The target is thiamine-phosphate synthase from Campylobacterales: MKKYLITDPNYYTNNELTFKQTLSNAFENHKVDFACFRDKQSNNFEALAKTFIETCHEKNIKNTFLNSDFFLAQKLGFYGVHLTSIQFEDIKKAKELNLKIIISCHNIKDIETAKKYRADYITYSPIFNTPNKGKAKGIKDLELVLNSFKDMKIIALGGIINENHVSKIEKTKAYGFASIRYFI

Our starting design is a 64-residue minibinder: MDFSGDTPEQKAVRYFYVDIYRAKQQELIAKVAADPSGEEVEALISEWRPYLRLSNALAPDADL

Co-folded model of the target and the binder:
């Protein structure tokens, strides 16, 4: 099962030195397969994105994703872009820029649209309880989706914060899991 | 995109900013095709990015 680390400024900060130290510690403590720079708040996010990809390369993490900003992802040499649920129409352009595509899906219609546009991976969220993010889908819903879309690389996301949560997902056919807090 | 718990007002505001960022993006795509390294491209990216970030902030997305 693949491990997908996602950043957030509430845990990684927007101070470049602290950001680099926190990210480096996460890579030392976990076998990370995929890593995403995500910061929806900081004014210096381009500088943090440069620090992120540099740190990933120092730690031999090659499957690097930038959240949302596919022009910046191409400019900085990211492996791909993790598009949001408002960006299904951006899949075509991001593929034209030679980016690998992860897209956030929240229901079966989203997954069908991601398949139509040939996204490389999807996230399916929220699996567990996540504050202010709607009802958790649970493991049974995840298993139904996995059985309905066997040809898709589906990454479980949402409320995955400890080994008990990871163990439940490992028992499914999910391609991987993604988390912010699990890697802190 | 339509999300569980949207009010009509929340949806309207989100689609307004989504329409702006997409219009800015179409202009940017055309300029990149014509002159990919031009100063005008960087200016358009700087105008486009805030509207994309606002559109994402107004989507009740489960990014974690």
């Amino acid at each position: 099962m693949k491990k997908y680390l996602i950043t957030d400024p509430n845990y990684y900060t927007n101070n470049e030195l602290t950001f680099k130290q926190t990210l480096s510690n996460a890579f030392e403590n976990h076998k990370v397969d995929f890593a995403c720079f995500r910061d929806k708040q900081s004014n210096n996010f381009e500088a943090l994105a440069k620090t992120f990809i540099e740190t990933c390369h120092e730690k031999n993490i090659k499957n690097t994703f930038l959240n949302s900003d596919f022009f910046l992802a191409q400019k900085l040499g990211f492996y791909g872009v993790h598009l949001t649920s408002i960006q299904f129409e951006d899949i075509k352009k991001a593929k034209e820029l030679n980016l690998k595509i992860i897209i956030s899906c929240h229901n079966i219609k989203d997954i069908e649209t991601a398949k139509k546009y040939r996204a490389d991976y999807i996230t399916y969220s929220p699996i567990f309880n996540t504050p202010n993010k709607g009802k958790a889908k649970g493991i049974k819903d995840l298993e139904l989706v996995l059985n309905s879309f066997k040809d898709m690389k589906i990454i479980a996301l949402g409320g995955i914060i400890n080994e008990n949560h990871v163990s439940k997902i490992e028992k499914t056919k999910a391609y991987g899991f993604a988390s912010i807090r699990y890697f802190i | 995109m339509d999300f569980s718990g949207d009010t009509p007002e929340q949806k309207a505001v989100r689609y307004f900013y989504v329409d702006i960022y997409r219009a800015k993006q179409q202009e940017l795509i055309a300029k990149v095709a014509a002159d990919p390294s031009g100063e005008e491209v960087e200016a358009l990216i700087s105008e486009w990015r805030p509207y994309l970030r606002l559109s994402n902030a107004l989507a009740p997305d489960a990014d974690l």

The site on the target combines a hydrophobic patch at Phe70 and Phe71, a loop carrying Ile86, acidic Asp69 and Asp90, and basic Arg38 and Lys40. The binder meets it with two helices and a tail. All structures and binding outcomes here are computed, not measured. We compare each candidate with the working design, the best so far.

## Candidate 1

Following Q25H/R49K, the target is predicted to be bound far worse. Binder Gln25 lies against target Phe70 and hydrogen-bonds to Asp90, while binder Arg49 touches Phe45 and forms a salt bridge with Asp69. The mutant has no reliable pose. Lysine keeps the charge, so geometry may matter, but either mutation could be responsible.

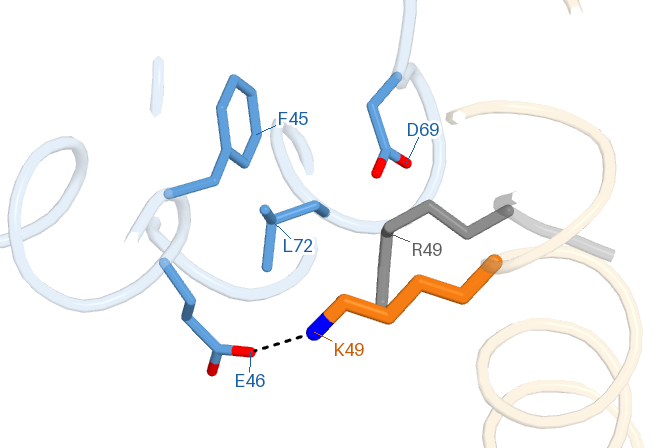
R49K, with the old side chain gray, the new one orange, and target Phe45, Glu46, Asp69 and Leu72 blue. In every panel, a dashed line is a polar contact in that particular model; the text goes by what most predictions agree on, which may be fewer bonds.

## Candidate 2

Think of Y15W as a large predicted downgrade to binding. Tyr15, in the binder's first helix, has no lasting target contact, yet the bulkier tryptophan leaves the binder's placement uncertain. The contacts don't explain this.

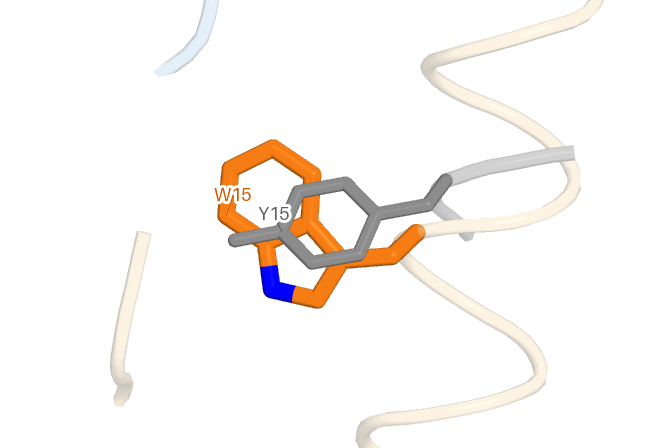
Y15W, with no target residue close enough to draw.

## Candidate 3

N56Q/D61E is expected to impair binding severely. Binder Asn56 hydrogen-bonds to target Ser68 and Thr84, and Asp61, in the binder's tail, to Ser85. Each mutation keeps the chemistry but adds a carbon. No dependable pose emerges, suggesting that length matters at one or both positions.

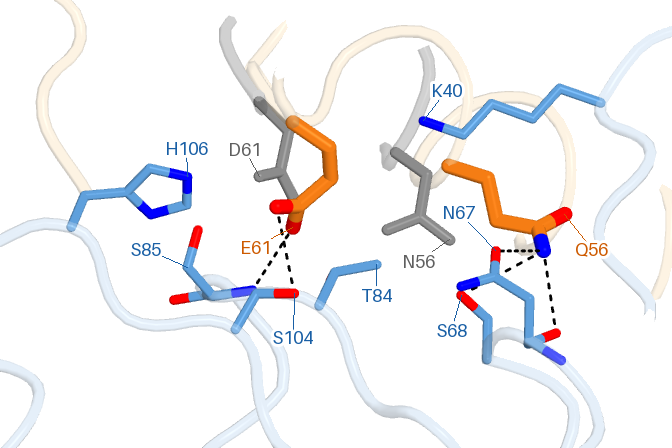
N56Q/D61E among target residues including Ser68, Thr84 and Ser85.

## Candidate 4

The R22P/S55P form is modelled to grip the target far less tightly. Binder Arg22 hydrogen-bonds to the backbone of target Ile86 and pairs with Glu89; binder Ser55 only grazes Ile86. The mutant cannot be placed reliably, perhaps because a proline in each helix disrupts backbone hydrogen bonding.

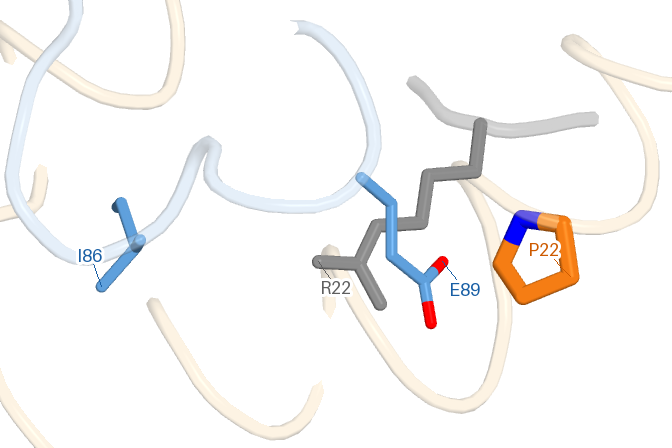
R22P beside target Ile86 and Glu89.

## Candidate 5

After Y21R/A59Q, predicted binding deteriorates sharply. Binder Tyr21 hydrogen-bonds to target Asp90 and the Ile86 backbone, while binder Ala59 brushes Ile86. Losing the ring or crowding the target loop could be the cause; without a trustworthy pose, we cannot say.

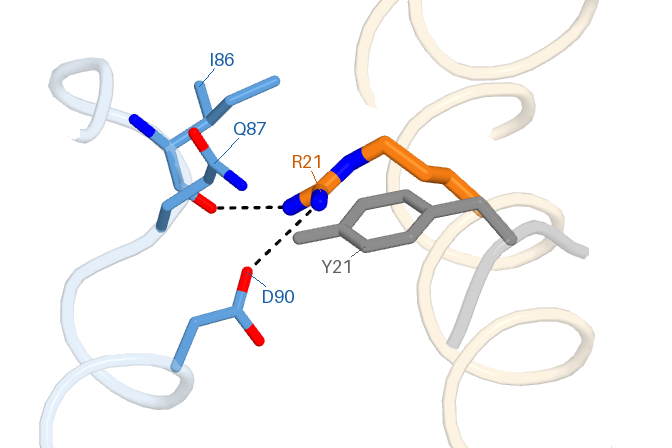
Y21R beside target Ile86, Gln87 and Asp90.

## Candidate 6

Following F3Y/R49E, we expect much weaker binding. Binder Phe3 rests on target Ser85, and binder Arg49 pairs with Asp69. The new pose is unresolved. Glutamate would plausibly repel that aspartate, although F3Y may contribute too.

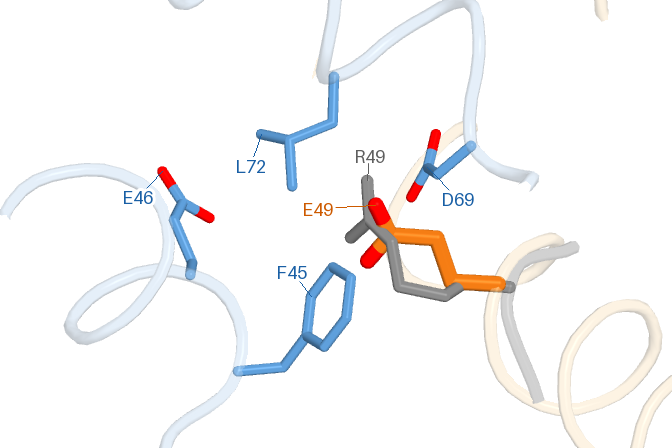
R49E near target Phe45, Glu46 and Asp69.

## Candidate 7

R49Y amounts to a major downgrade in computed binding. Here the second helix's Arg49 changes alone, and no convincing pose remains. Tyrosine cannot form the salt bridge to target Asp69, so arginine's charge and reach probably suit this acidic spot.

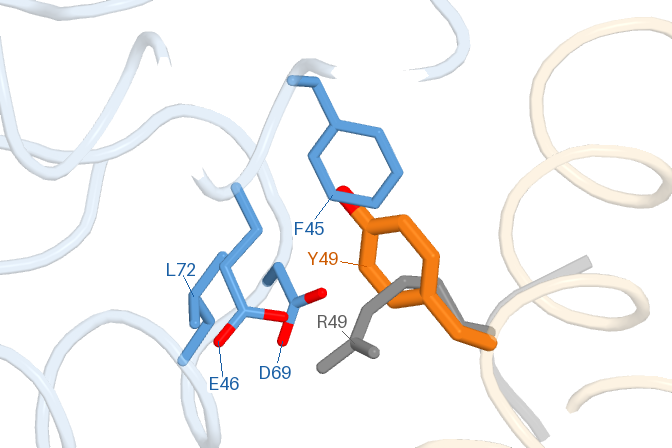
R49Y laid onto the earlier pose, near target Phe45, Glu46 and Asp69.

## Candidate 8

Y17F is predicted to improve binding. Neither ring holds a target contact from this first-helix position. Elsewhere, binder Leu52 gains packing on target Ser68, and binder Asp61 gains salt bridges with Arg38 and Lys40. Removing the hydroxyl seems to act indirectly, and Y17F enters the working design.

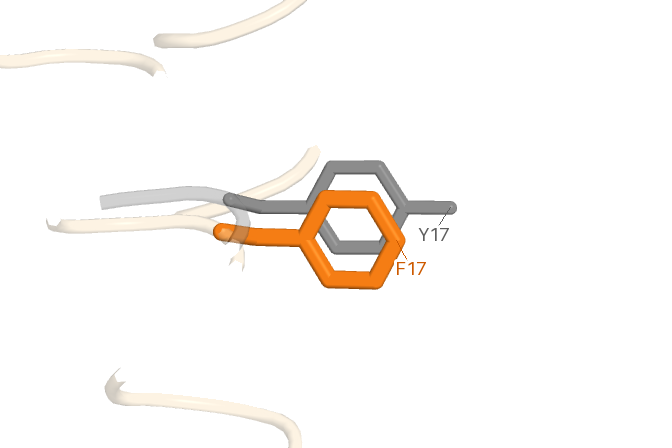
Y17F, with no target residue in drawing range.

## Candidate 9

The R22P/L52I form has a much looser predicted grip. Proline again removes binder Arg22's links to target Ile86 and Glu89. Binder Leu52 nestles against target Ser68, Asp69 and Gln87, where isoleucine's branching might fit poorly. No clear pose results, and the proline alone might account for that.

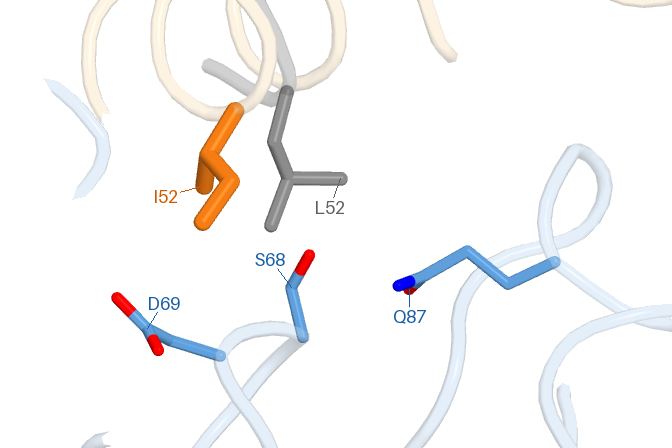
L52I laid onto the earlier pose, beside target Ser68, Asp69 and Gln87.

## Candidate 10

After L52K/L64Q, modelled binding falls steeply. Lysine puts a charge into binder Leu52's packing site. Leu64, the binder's last residue, touches target Thr130 and shares a backbone hydrogen bond with Gly159. The mutant's placement is uncertain, possibly because one or both positions need a hydrophobic side chain.

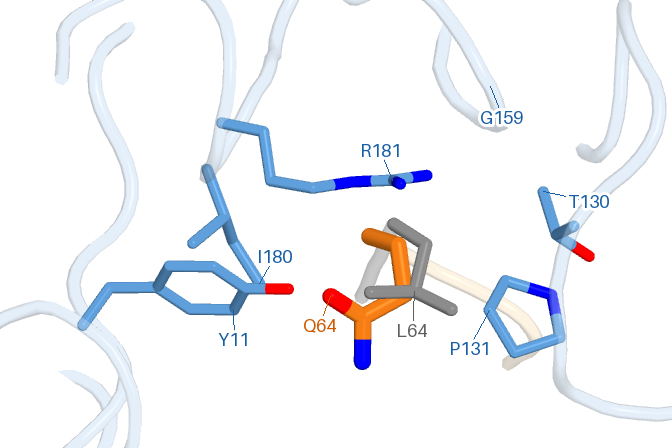
L64Q near target Thr130, Gly159 and Ile180.

## Candidate 11

Following R22Y/N56D, the target is predicted to be held far more weakly. Tyrosine gives up binder Arg22's salt bridge with target Glu89. Aspartate, unlike binder Asn56, has no side-chain hydrogen to donate near target Ser68 and Thr84. Either loss could explain why no reliable pose appears.

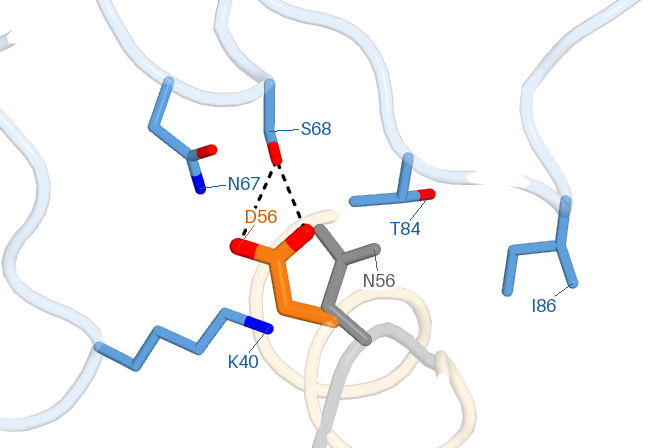
N56D near target Lys40, Ser68 and Thr84.

## Candidate 12

Think of N56G/D61F as a steep downgrade in expected binding. Glycine removes the amide that bonds to target Ser68 and Thr84, and phenylalanine removes the charge that pairs with target Arg38 and Lys40. The new arrangement is unresolved, but this polar region seems to prefer polar partners.

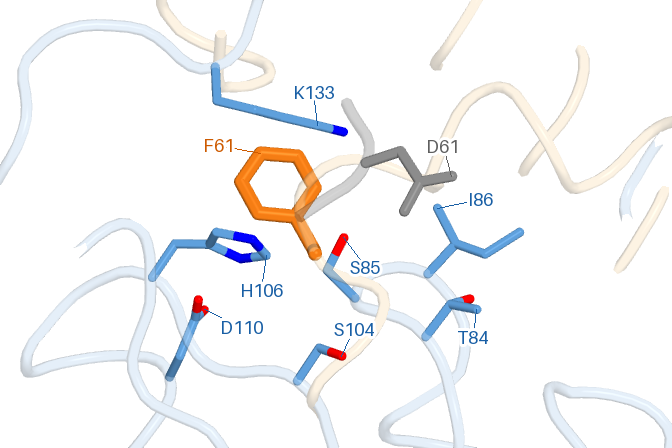
D61F laid onto the earlier pose, near target Ser85, His106 and Lys133.

## Candidate 13

P36T/P50F improves computed binding. Neither position, in the binder's connecting loop and second helix, keeps a target contact before or after. Binder Tyr21 gains a hydrogen bond to target Gln87, while binder Glu42 and Asp63 lose their links to Lys75 and Arg38, respectively. Removing a helical proline may steady the fold, though we cannot separate the mutations. Both are carried forward.

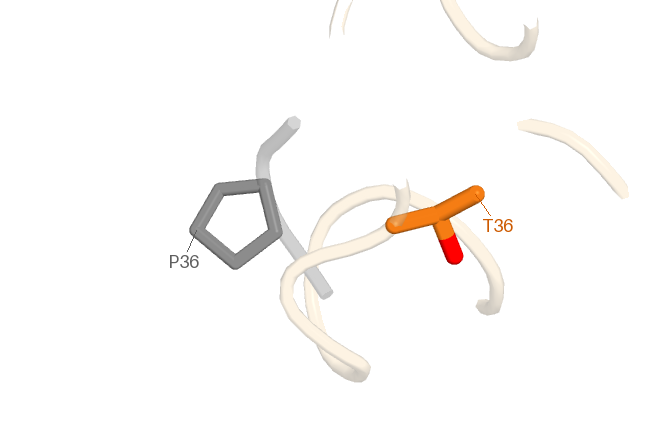
P36T, with the old binder laid onto the new pose and no target residue nearby.

## Candidate 14

The F3S/Q25M form is predicted to grip about as tightly. Serine loses binder Phe3's faint touch on target Ser85. Methionine trades binder Gln25's hydrogen bond to target Asp90 for packing on Phe70 and Phe71. Meanwhile, binder Arg22 picks up Asp90, and binder Tyr21 releases Gln87. These exchanges may cancel out; neither mutation is kept.

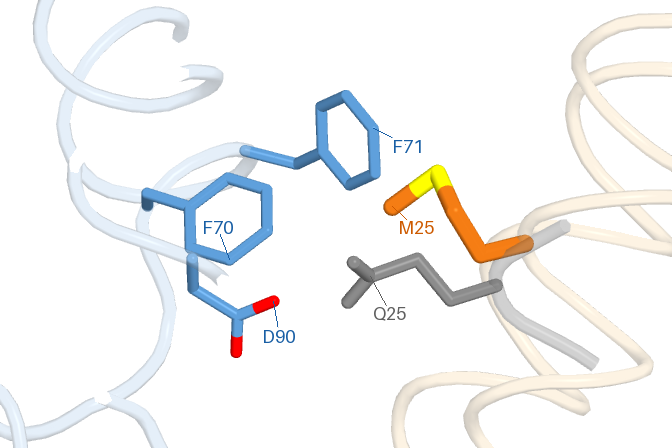
Q25M beside target Phe70, Phe71 and Asp90.

## Candidate 15

After E42D/R49P, predicted binding deteriorates greatly. Binder Glu42 has no persistent contact by now, but binder Arg49 pairs with target Glu46 and Asp69. Proline removes that charge and may distort the second helix, a plausible reason why the mutant finds no clear pose.

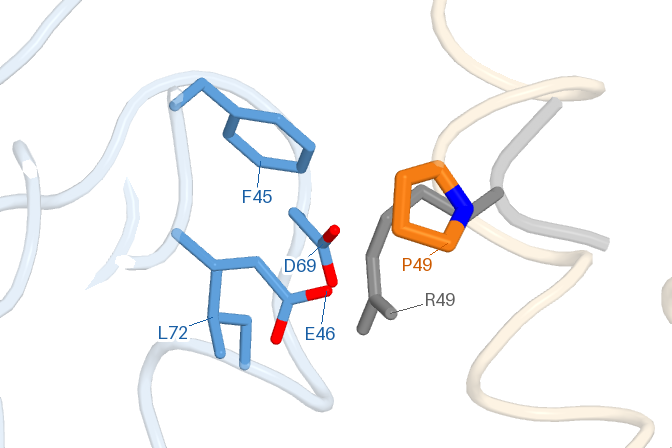
R49P laid onto the earlier pose, near target Phe45, Glu46 and Asp69.

## Candidate 16

Following R49L/L52E, we expect the target to be bound far worse. Leucine cannot keep binder Arg49's salt bridges, and glutamate replaces binder Leu52 against target Ser68, next to Asp69. There is no dependable pose to inspect, but both mutations look poorly matched to an acidic surface.

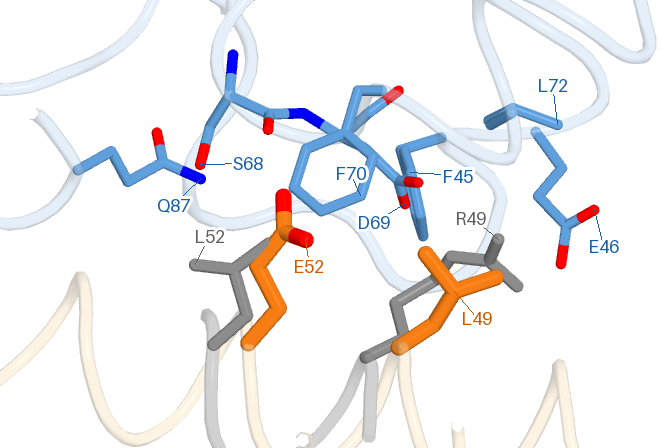
R49L/L52E laid onto the earlier pose, near target Glu46, Ser68 and Asp69.

## Candidate 17

Think of D35S/E39A as a large predicted upgrade to binding. These positions, in the binder's connecting loop and second helix, lack stable target contacts before and after, yet the pose shifts. Binder Arg22 gains packing on target Ile86 and Gln87 and a salt bridge with Asp90. Binder Tyr21 and Gln25 lose their hydrogen bonds to Asp90, and Tyr21 also releases Gln87. The contacts don't tell us why removing these acids moves the binder. Both mutations join the working design.

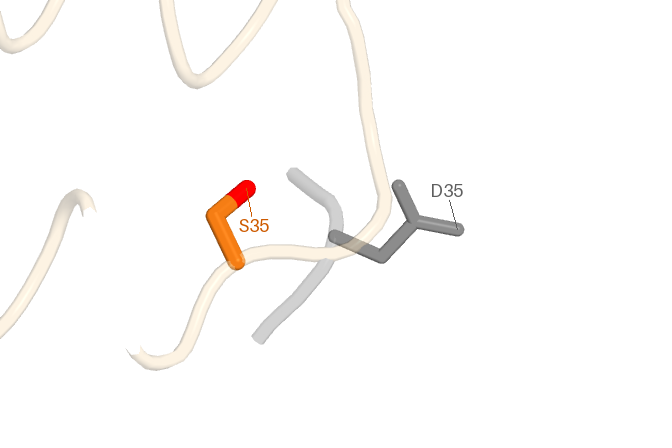
D35S, with no target residue close enough to draw.

## Candidate 18

F16R/S37D makes little difference to modelled binding. Neither position engages the target steadily, with old or new side chains. In the tail, binder Asp63 gains packing on target Lys40, while binder Leu64 loses its backbone hydrogen bond to His106. The working design stays as it is.

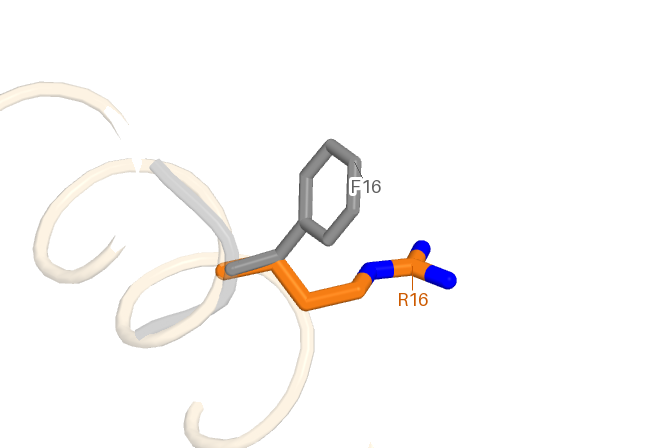
F16R, with no target residue in drawing range.

## What this target wants

The best design carries Y17F/D35S/P36T/E39A/P50F and is predicted to bind far better than the start, with a confidently modelled interface: MDFSGDTPEQKAVRYFFVDIYRAKQQELIAKVAASTSGAEVEALISEWRFYLRLSNALAPDADL

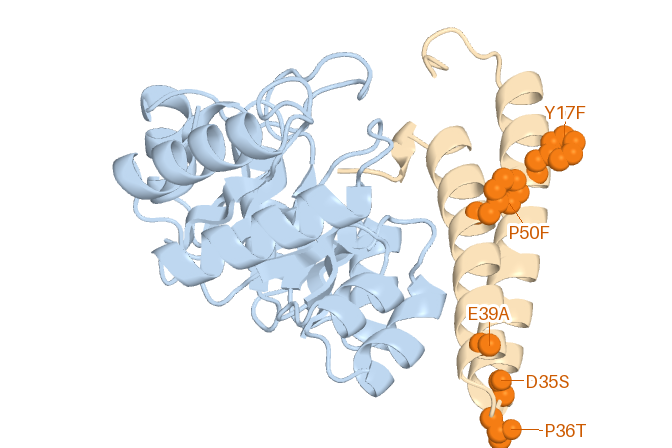
The final complex, with the target pale blue, the binder pale orange and the mutated side chains as orange spheres.

Notice that none of the retained mutations contacts the target steadily. The predictions favor preserving the binding face while adjusting the scaffold around it, though Y15W shows that such changes can also be costly.

On that face, they favor hydrophobic side chains at binder Ile29, Val32, Ile45 and Trp48 over the target's Phe70 and Phe71 patch, with binder Val18 and Ala59 against Ile86. Binder Arg22 and Arg49 supply positive charge to target Asp90 and Asp69, respectively, and binder Leu52 rests on Asp69. The amides of binder Gln26 and Asn56 hydrogen-bond to Asp90 and Ser68. In the tail, the backbone bonds to target Ser85, His106 and Lys133, binder Asp63 pairs with Arg38 and Lys40, and binder Leu64 tucks against Ile6 and Leu157.

The predictions argue against replacing binder Arg49, the only one of these contacts tested alone. On the less direct evidence of paired mutations, they also disfavor prolines in the helices, a charge at position 52, and changes to binder Arg22, Asn56 or Asp61.